# Reading a nanobody's interface with a fungal lectin domain

The surface this nanobody covers is a patch of strands and adjoining loops on a calcium-mediated lectin domain-containing protein from Ophiocordycipitaceae. It mixes nonpolar side chains, charged groups and exposed backbone. Every structure here is predicted, and every verdict on binding is computed from those structures rather than measured.

Target: MPAKVHISANKAIISGASGNFRSATIKANADVLQLVTIRVDETDFRFTGMGEADKIIGSTQLPDSFDKIEVTSEFVDGQKARPSVELRNMGFSSLGAGGKLVIVAENGDDESFDDTIIEFHA

Starting nanobody: QVQLVETGGGLVQAGGSLRLSCATSGFTLSNAFMGWYRQAPGKERELVASINPNGIRYYADSVKGRFTISRDNAKNTISLEMNSLKPDDTAVYYCNIINLDKGFEFNWGQGTQVTVSS

This is the structural model for those sequences.
Amino acid sequence: MPAKVHISANKAIISGASGNFRSATIKANADVLQLVTIRVDETDFRFTGMGEADKIIGSTQLPDSFDKIEVTSEFVDGQKARPSVELRNMGFSSLGAGGKLVIVAENGDDESFDDTIIEFHA
Amino acid sequence: QVQLVETGGGLVQAGGSLRLSCATSGFTLSNAFMGWYRQAPGKERELVASINPNGIRYYADSVKGRFTISRDNAKNTISLEMNSLKPDDTAVYYCNIINLDKGFEFNWGQGTQVTVSS
């Protein structure tokens, strides 16, 4: 794996990935709002949305150079944000025109591990 | 201080139309999630329609093709156009804004009643 991923609770820290990823795409499969923060070094990119069938809820271009990325995943429970129960590193994939790293999140309701999907693309 | 005020609710016959408006103040709409929720008696509050900061829209299955969400950043308003209304659309409708510039700061309106008679 060209990047290191460390997952703790509702957070994933990605290091050693500078120059490997040019963009990120966030997708949802949930009937409640998903809340995603992607911190690239000191800059936060935030996304929210919901839907089905891998609904794209946002995307961003990444800087050419960075030291680390921190992903935080949450969802709306009632009228407030609540941390996702668990994140998983689905590993590196080289399908299509380039490689990608996929992080997935589970809210705790159906254990599908697709409530939120965060894809980093080369 | 963020303030949200809903208007446009009322009584309408089935098949009719209403347009809800949400006047916003106290922040810039450029990086905000904007949504309309509804809550019928004895039911949980549900998201009906939304626009995220990228302009991506969501509609609940029960309202697809009948409801349209829009925003007017120059007027700081969010609107919900409701067509082909059914008695099942009867609920209190709430405007919601989540400010993404300050973490996920949630803001809610007081609600406006929509009643659809048969």
């Amino acid at each position: 794996m060209p990047a290191k991923v460390h997952i703790s609770a509702n957070k994933a820290i990605i290091s050693g990935a500078s120059g490997n990823f040019r963009s990120a795409t966030i997708k949802a499969n949930a009937d409640v709002l998903q809340l995603v923060t992607i911190r690239v070094d000191e800059t936060d990119f935030r996304f929210t949305g919901m839907g089905e069938a891998d609904k794209i809820i946002g995307s961003t271009q990444l800087p050419d150079s960075f030291d680390k990325i921190e992903v935080t995943s949450e969802f709306v429970d009632g009228q407030k944000a609540r941390p996702s129960v668990e994140l998983r590193n689905m590993g590196f994939s080289s399908l299509g025109a380039g490689g990608k790293l996929v992080i997935v999140a589970e809210n705790g309701d159906d254990e599908s591990f697709d409530d939120t999907i965060i894809e980093f693309h080369a | 201080q963020v303030q949200l005020v809903e208007t446009g609710g009322g009584l309408v016959q089935a098949g009719g139309s209403l347009r809800l408006s949400c006047a916003t103040s106290g922040f810039t709409l450029s990086n905000a999630f904007m949504g309309w929720y509804r809550q019928a008696p004895g039911k949980e509050r549900e998201l009906v329609a939304s626009i995220n900061p990228n302009g991506i829209r969501y509609y609940a299955d029960s309202v697809k093709g009948r409801f349209t969400i829009s925003r007017d950043n120059a007027k700081n308003t969010i609107s919900l156009e409701m067509n082909s209304l059914k008695p099942d659309d009867t609920a209190v409708y709430y405007c919601n804004i989540i400010n993404l510039d300050k973490g996920f700061e949630f803001n809610w309106g007081q609600g406006t009643q929509v009643t659809v008679s048969s």

Numbering runs sequentially along each chain, not by an antibody scheme. All changes are in the binder, and target residues are marked as such. Each variant is built on and compared with the working design, the best so far.

## 1. Leu100Glu

Problem: What does Leu100Glu do in CDR3?

Solution: It is predicted to diminish binding sharply. Like leucine, glutamate lies against target Arg46 and makes a backbone hydrogen bond to it. It adds hydrogen bonds to target Thr48, while binder Arg57 loses its bond to target Lys55. The new bonds may not repay the cost of partly burying a charge.

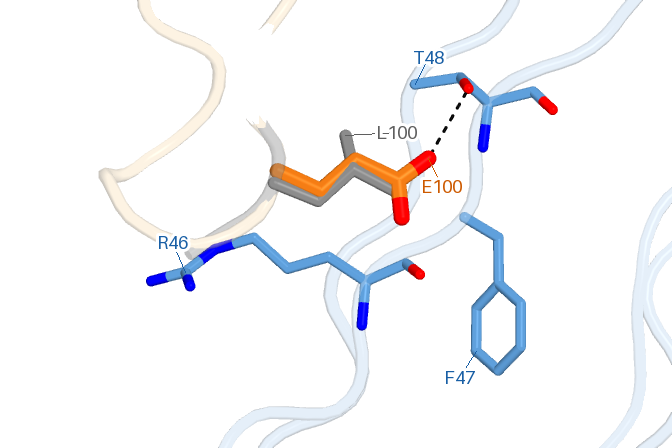
Leu100Glu beside target Arg46, Phe47 and Thr48, with the old side chain gray, the new one orange and target residues blue. Throughout, dashed lines are the polar contacts of just the one model drawn; the discussion ignores those that don't recur across predictions.

## 2. Tyr58Trp and Phe104Val

Problem: How does Tyr58Trp in CDR2 fare with Phe104Val in CDR3?

Solution: The pair is computed to be highly unfavorable. Tyr58 originally rests on target Met50 and Gly51, and Phe104 on target Leu35, Val36 and Arg46. The variant has no reliable placement. Either added bulk or lost nonpolar surface could be responsible.

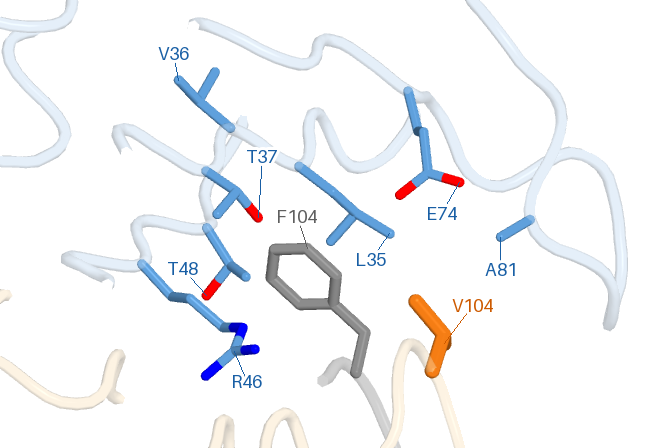
Phe104Val near target Leu35, Val36 and Arg46.

## 3. Ile98Pro and Asp101Glu

Problem: Can CDR3 take Ile98Pro and Asp101Glu together?

Solution: They are predicted to be severely damaging. The original residues only graze target Leu33 and Arg46, respectively, yet the variant fails to dock convincingly. Proline might distort the loop's base, though its effect is not isolated.

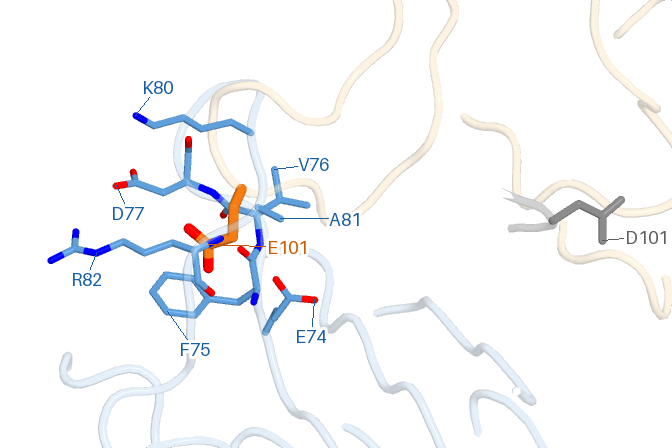
Asp101Glu, laid onto the earlier design's pose, near target Glu74, Val76 and Arg82.

## 4. Asn54Arg

Problem: What follows from Asn54Arg in CDR2?

Solution: It is predicted to be tolerated, with no clear gain. Asparagine skims target Phe47, Gly58 and Ser59, whereas arginine settles against target Gly58. Gains and losses elsewhere appear to cancel, and the working design stands.

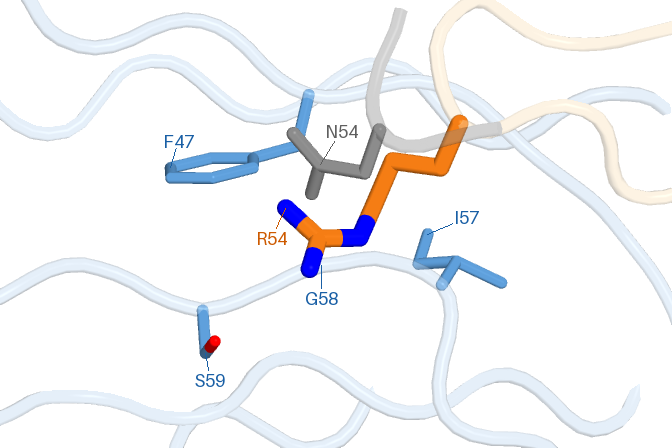
Asn54Arg beside target Phe47, Gly58 and Ser59.

## 5. Ile56Trp and Phe104Met

Problem: What about Ile56Trp in CDR2 with Phe104Met in CDR3?

Solution: This combination is computed to be unfavorable. The binder adopts a different pose. Trp56 loses isoleucine's hold on target Ile56 and Ile57, while Met104 leaves phenylalanine's site for target Ala3, Phe92 and Leu101. Either change could have unseated the original arrangement.

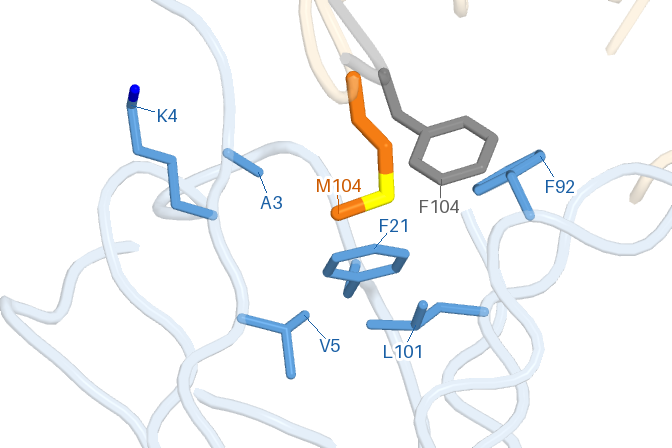
Phe104Met near target Ala3, Phe92 and Leu101, with the old binder laid onto the new pose.

## 6. Arg57Ile

Problem: How does Arg57Ile affect CDR2?

Solution: The change is computed to be neutral and is not kept. Arginine's backbone hydrogen bond to target Lys55 gives way to a glancing contact, suggesting that neither this bond nor the charge is essential.

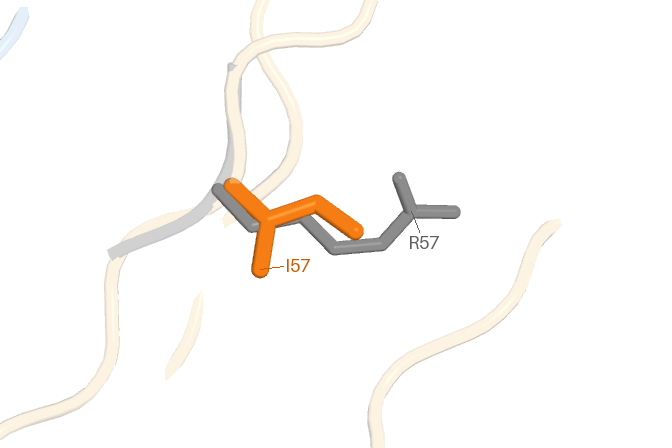
Arg57Ile, with no target residue close enough to draw.

## 7. Asn54Glu and Tyr58His

Problem: What happens when CDR2 receives Asn54Glu and Tyr58His?

Solution: Together they are predicted to boost binding, and both enter the working design. Glu54 sits against target Gly58, which asparagine only brushed. His58 keeps tyrosine's contact with target Met50 but releases target Gly51. Binder Leu100 reaches target Thr48, and a like-charge approach between binder Asp61 and target Glu52 disappears. Those two shifts also accompany the neutral Asn54Arg, so they hardly explain the gain, and neither change can claim it alone.

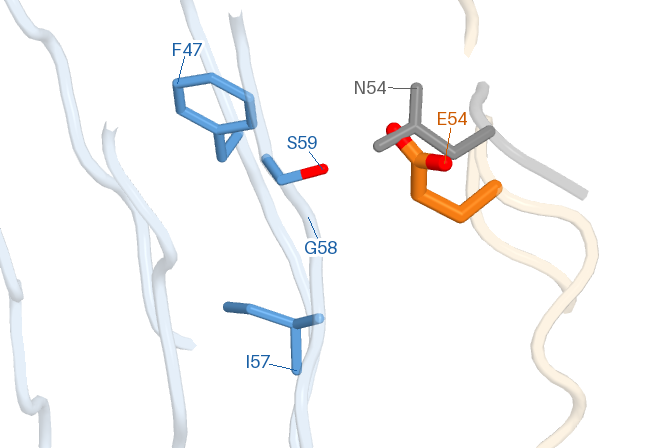
Asn54Glu beside target Ile57, Gly58 and Ser59.

## 8. Ser50Thr and Phe104Ile

Problem: Does Ser50Thr in CDR2 suit Phe104Ile in CDR3?

Solution: Predicted binding diminishes greatly, and no dependable pose emerges. Ser50 has no lasting target contact to lose, so suspicion falls on removing the ring from target Leu35, Val36 and Arg46. Threonine could still contribute.

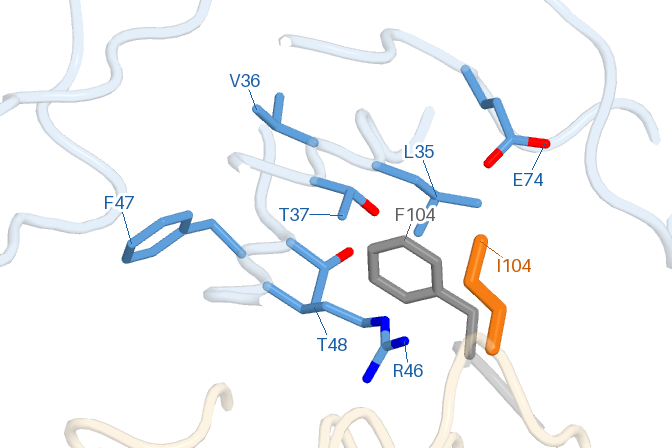
Phe104Ile, laid onto the earlier design's pose, near target Leu35, Val36 and Arg46.

## 9. His58Gly and Gly103Glu

Problem: What comes of His58Gly in CDR2 with Gly103Glu in CDR3?

Solution: The pair is predicted to be damaging. Glu103 leans on target Arg46, which glycine scarcely reached, but Gly58 all but loses target Met50. Removing the ring plausibly costs more than glutamate supplies.

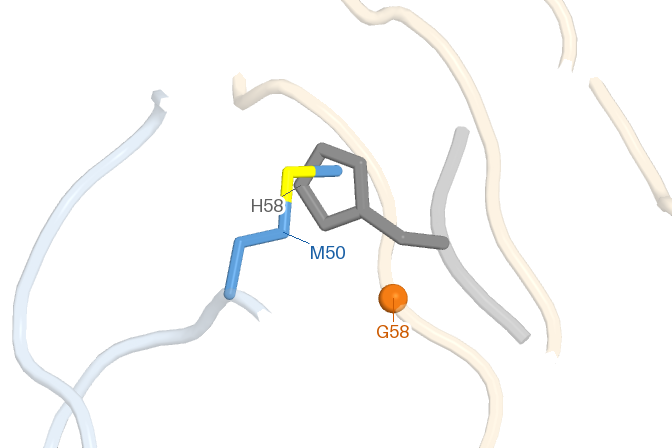
His58Gly beside target Met50.

## 10. Phe33Ile

Problem: What does Phe33Ile do in CDR1?

Solution: This single change is computed to be strongly unfavorable. Phenylalanine covers target Leu33 and Thr48; with isoleucine, the binder's position becomes uncertain. A broad, flat ring seems to provide something a branched nonpolar group cannot.

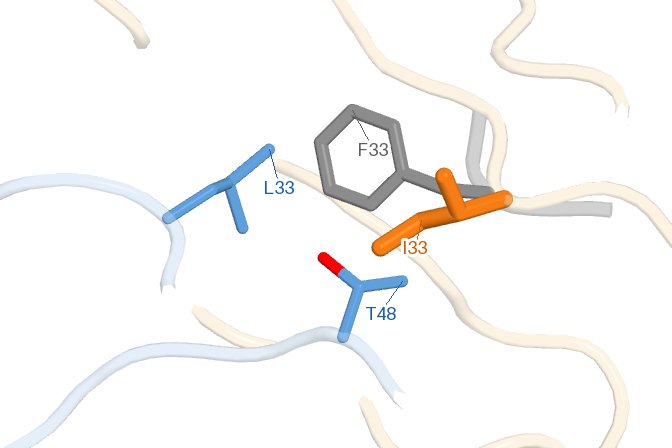
Phe33Ile beside target Leu33 and Thr48.

## 11. Gly103Asn

Problem: How does CDR3 respond to Gly103Asn?

Solution: Predicted binding is essentially unchanged, so glycine stays. Asparagine turns a faint touch on target Arg46 into a fuller contact, showing room for a side chain but no evident reward.

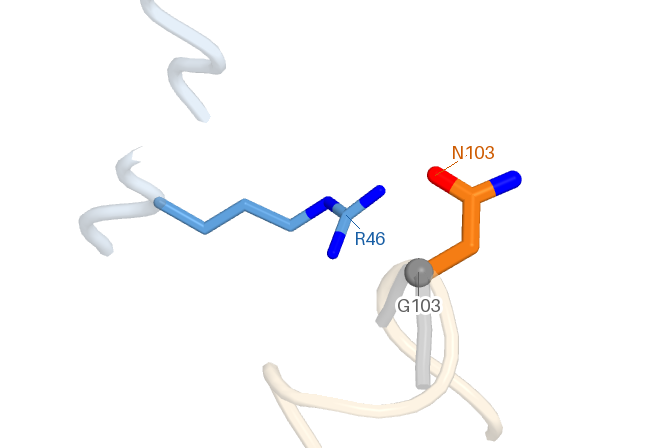
Gly103Asn beside target Arg46.

## 12. His58Leu

Problem: Can His58Leu serve in CDR2?

Solution: It is predicted to be very damaging. Leucine still meets target Met50, but binder Asn52 loses a hydrogen bond to the backbone of target Thr48, and binder Asp61 again approaches target Glu52. Nonpolar contact alone seems insufficient; histidine's shape or polarity may matter.

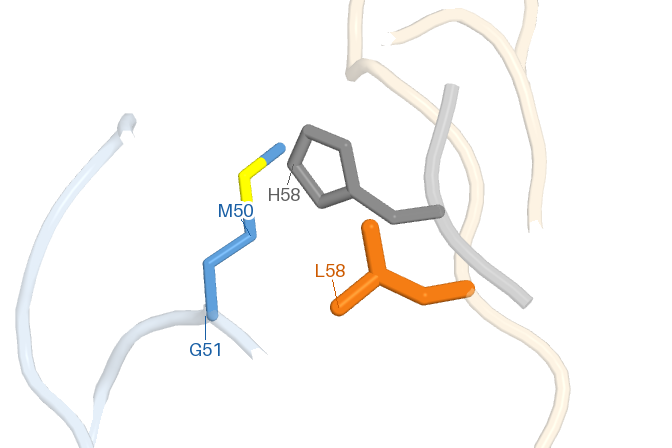
His58Leu beside target Met50 and Gly51.

## 13. Ile56Asn

Problem: What is the effect of Ile56Asn in CDR2?

Solution: It is predicted to be tolerated, without displacing the working design. Contact with target Ile57 is traded for contact with target Lys55 and a hydrogen bond to the backbone of target Ile56. Exposed backbone apparently lets a polar group substitute here.

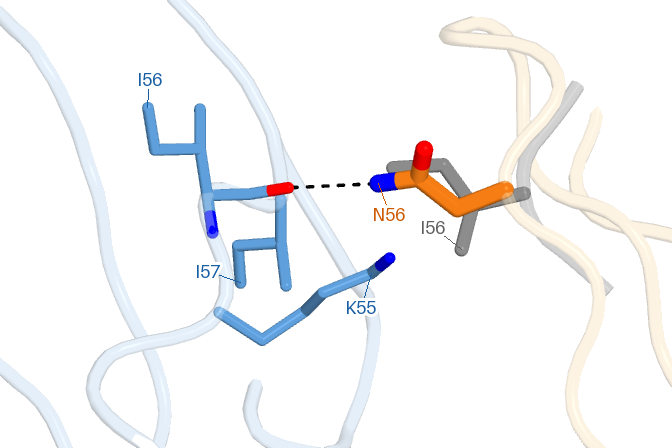
Ile56Asn beside target Lys55, Ile56 and Ile57.

## 14. Phe104Lys and Phe106Asn

Problem: How do Phe104Lys and Phe106Asn fare in CDR3?

Solution: They are computed to be deeply unfavorable, leaving no credible docking. Gone are the rings covering target Leu35, Val36 and Arg46, and target Val76, respectively. Polar replacements probably suit this largely nonpolar surface poorly, and lysine may repel target Arg46.

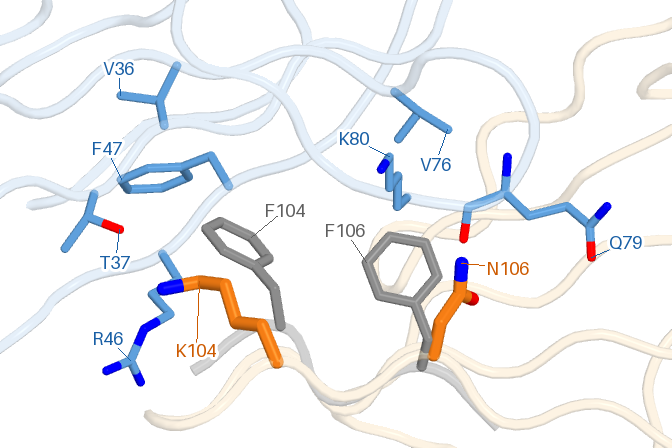
Phe104Lys and Phe106Asn, laid onto the earlier design's pose, near target Val36, Arg46 and Val76.

## 15. Asn99Asp

Problem: What does Asn99Asp bring to CDR3?

Solution: It is predicted to be advantageous and joins the working design. Neither residue holds a steady target contact, so the effect is presumably indirect. Binder Glu54 gains hydrogen bonds to the side chain and backbone of target Ser59, and binder Arg57 regains its bond to target Lys55, although contacts with target Thr48 and Ile57 are lost.

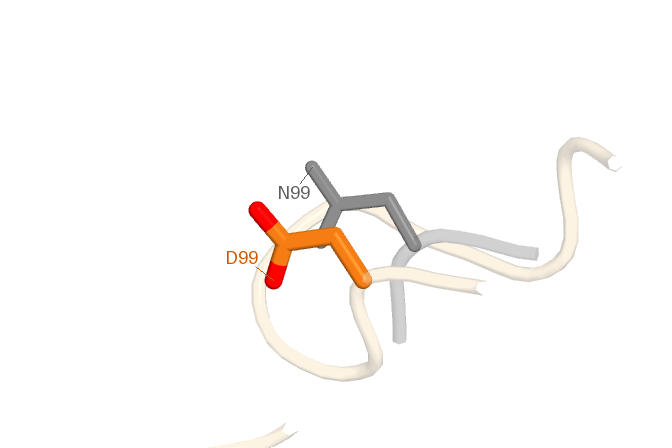
Asn99Asp, with no target residue close enough to draw.

## 16. Asn31Ile

Problem: What results from Asn31Ile in CDR1?

Solution: It is predicted to diminish binding substantially. Neither residue engages the target consistently, but the bonds from binder Glu54 to target Ser59 and binder Arg57 to target Lys55 vanish. A shift in the neighboring loop is one possible reading.

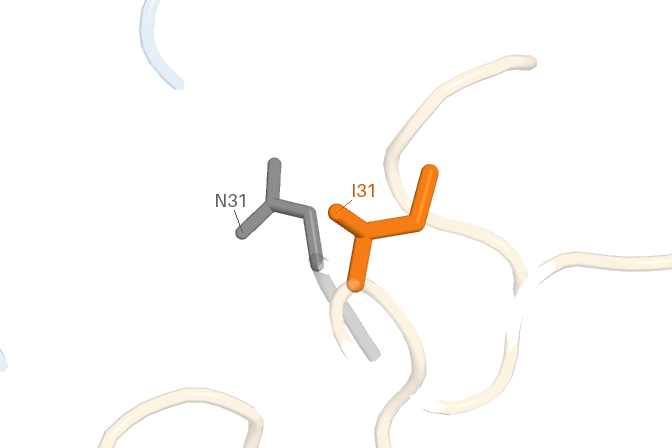
Asn31Ile, with no target residue close enough to draw.

## What this target wants

The best design carries Asn54Glu, Tyr58His and Asn99Asp. It is computed to be far more favorable than the start, with a confidently modelled interface.

Final nanobody: QVQLVETGGGLVQAGGSLRLSCATSGFTLSNAFMGWYRQAPGKERELVASINPEGIRHYADSVKGRFTISRDNAKNTISLEMNSLKPDDTAVYYCNIIDLDKGFEFNWGQGTQVTVSS

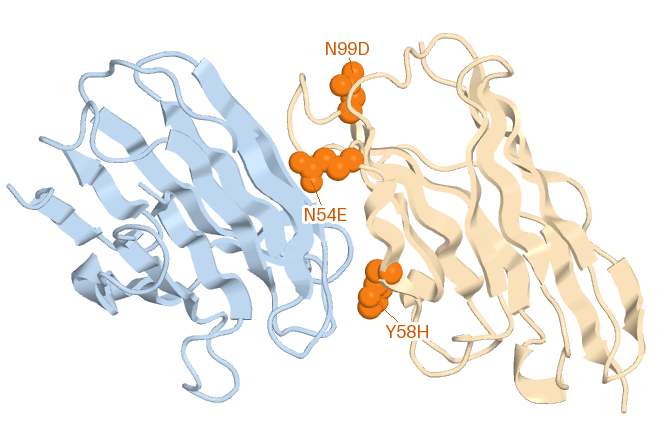
The final complex, with the target pale blue, the binder pale orange and side chains differing from the start as orange spheres.

The predictions favor aromatic cover over the target's nonpolar patch: binder Phe33 on target Leu33 and Thr48, Phe104 on target Leu35, Val36 and Arg46, and Phe106 on target Leu33 and Val76. Only Phe33 is tested alone, but every variant replacing Phe104 fares worse. Beside target Arg46, binder position 100 does better with leucine than glutamate.

In CDR2, they favor polar groups that reach target backbone: Glu54 at target Ser59, and His58, which in the final model both rests on target Met50 and hydrogen-bonds to its backbone. Binder Asp99 and Asn31 appear to help indirectly, while positions 56, 57 and 103 allow some freedom. The predictions argue against trading the interface rings for aliphatic or polar side chains, placing isoleucine at position 31, or assuming that more hydrogen bonds mean a better design.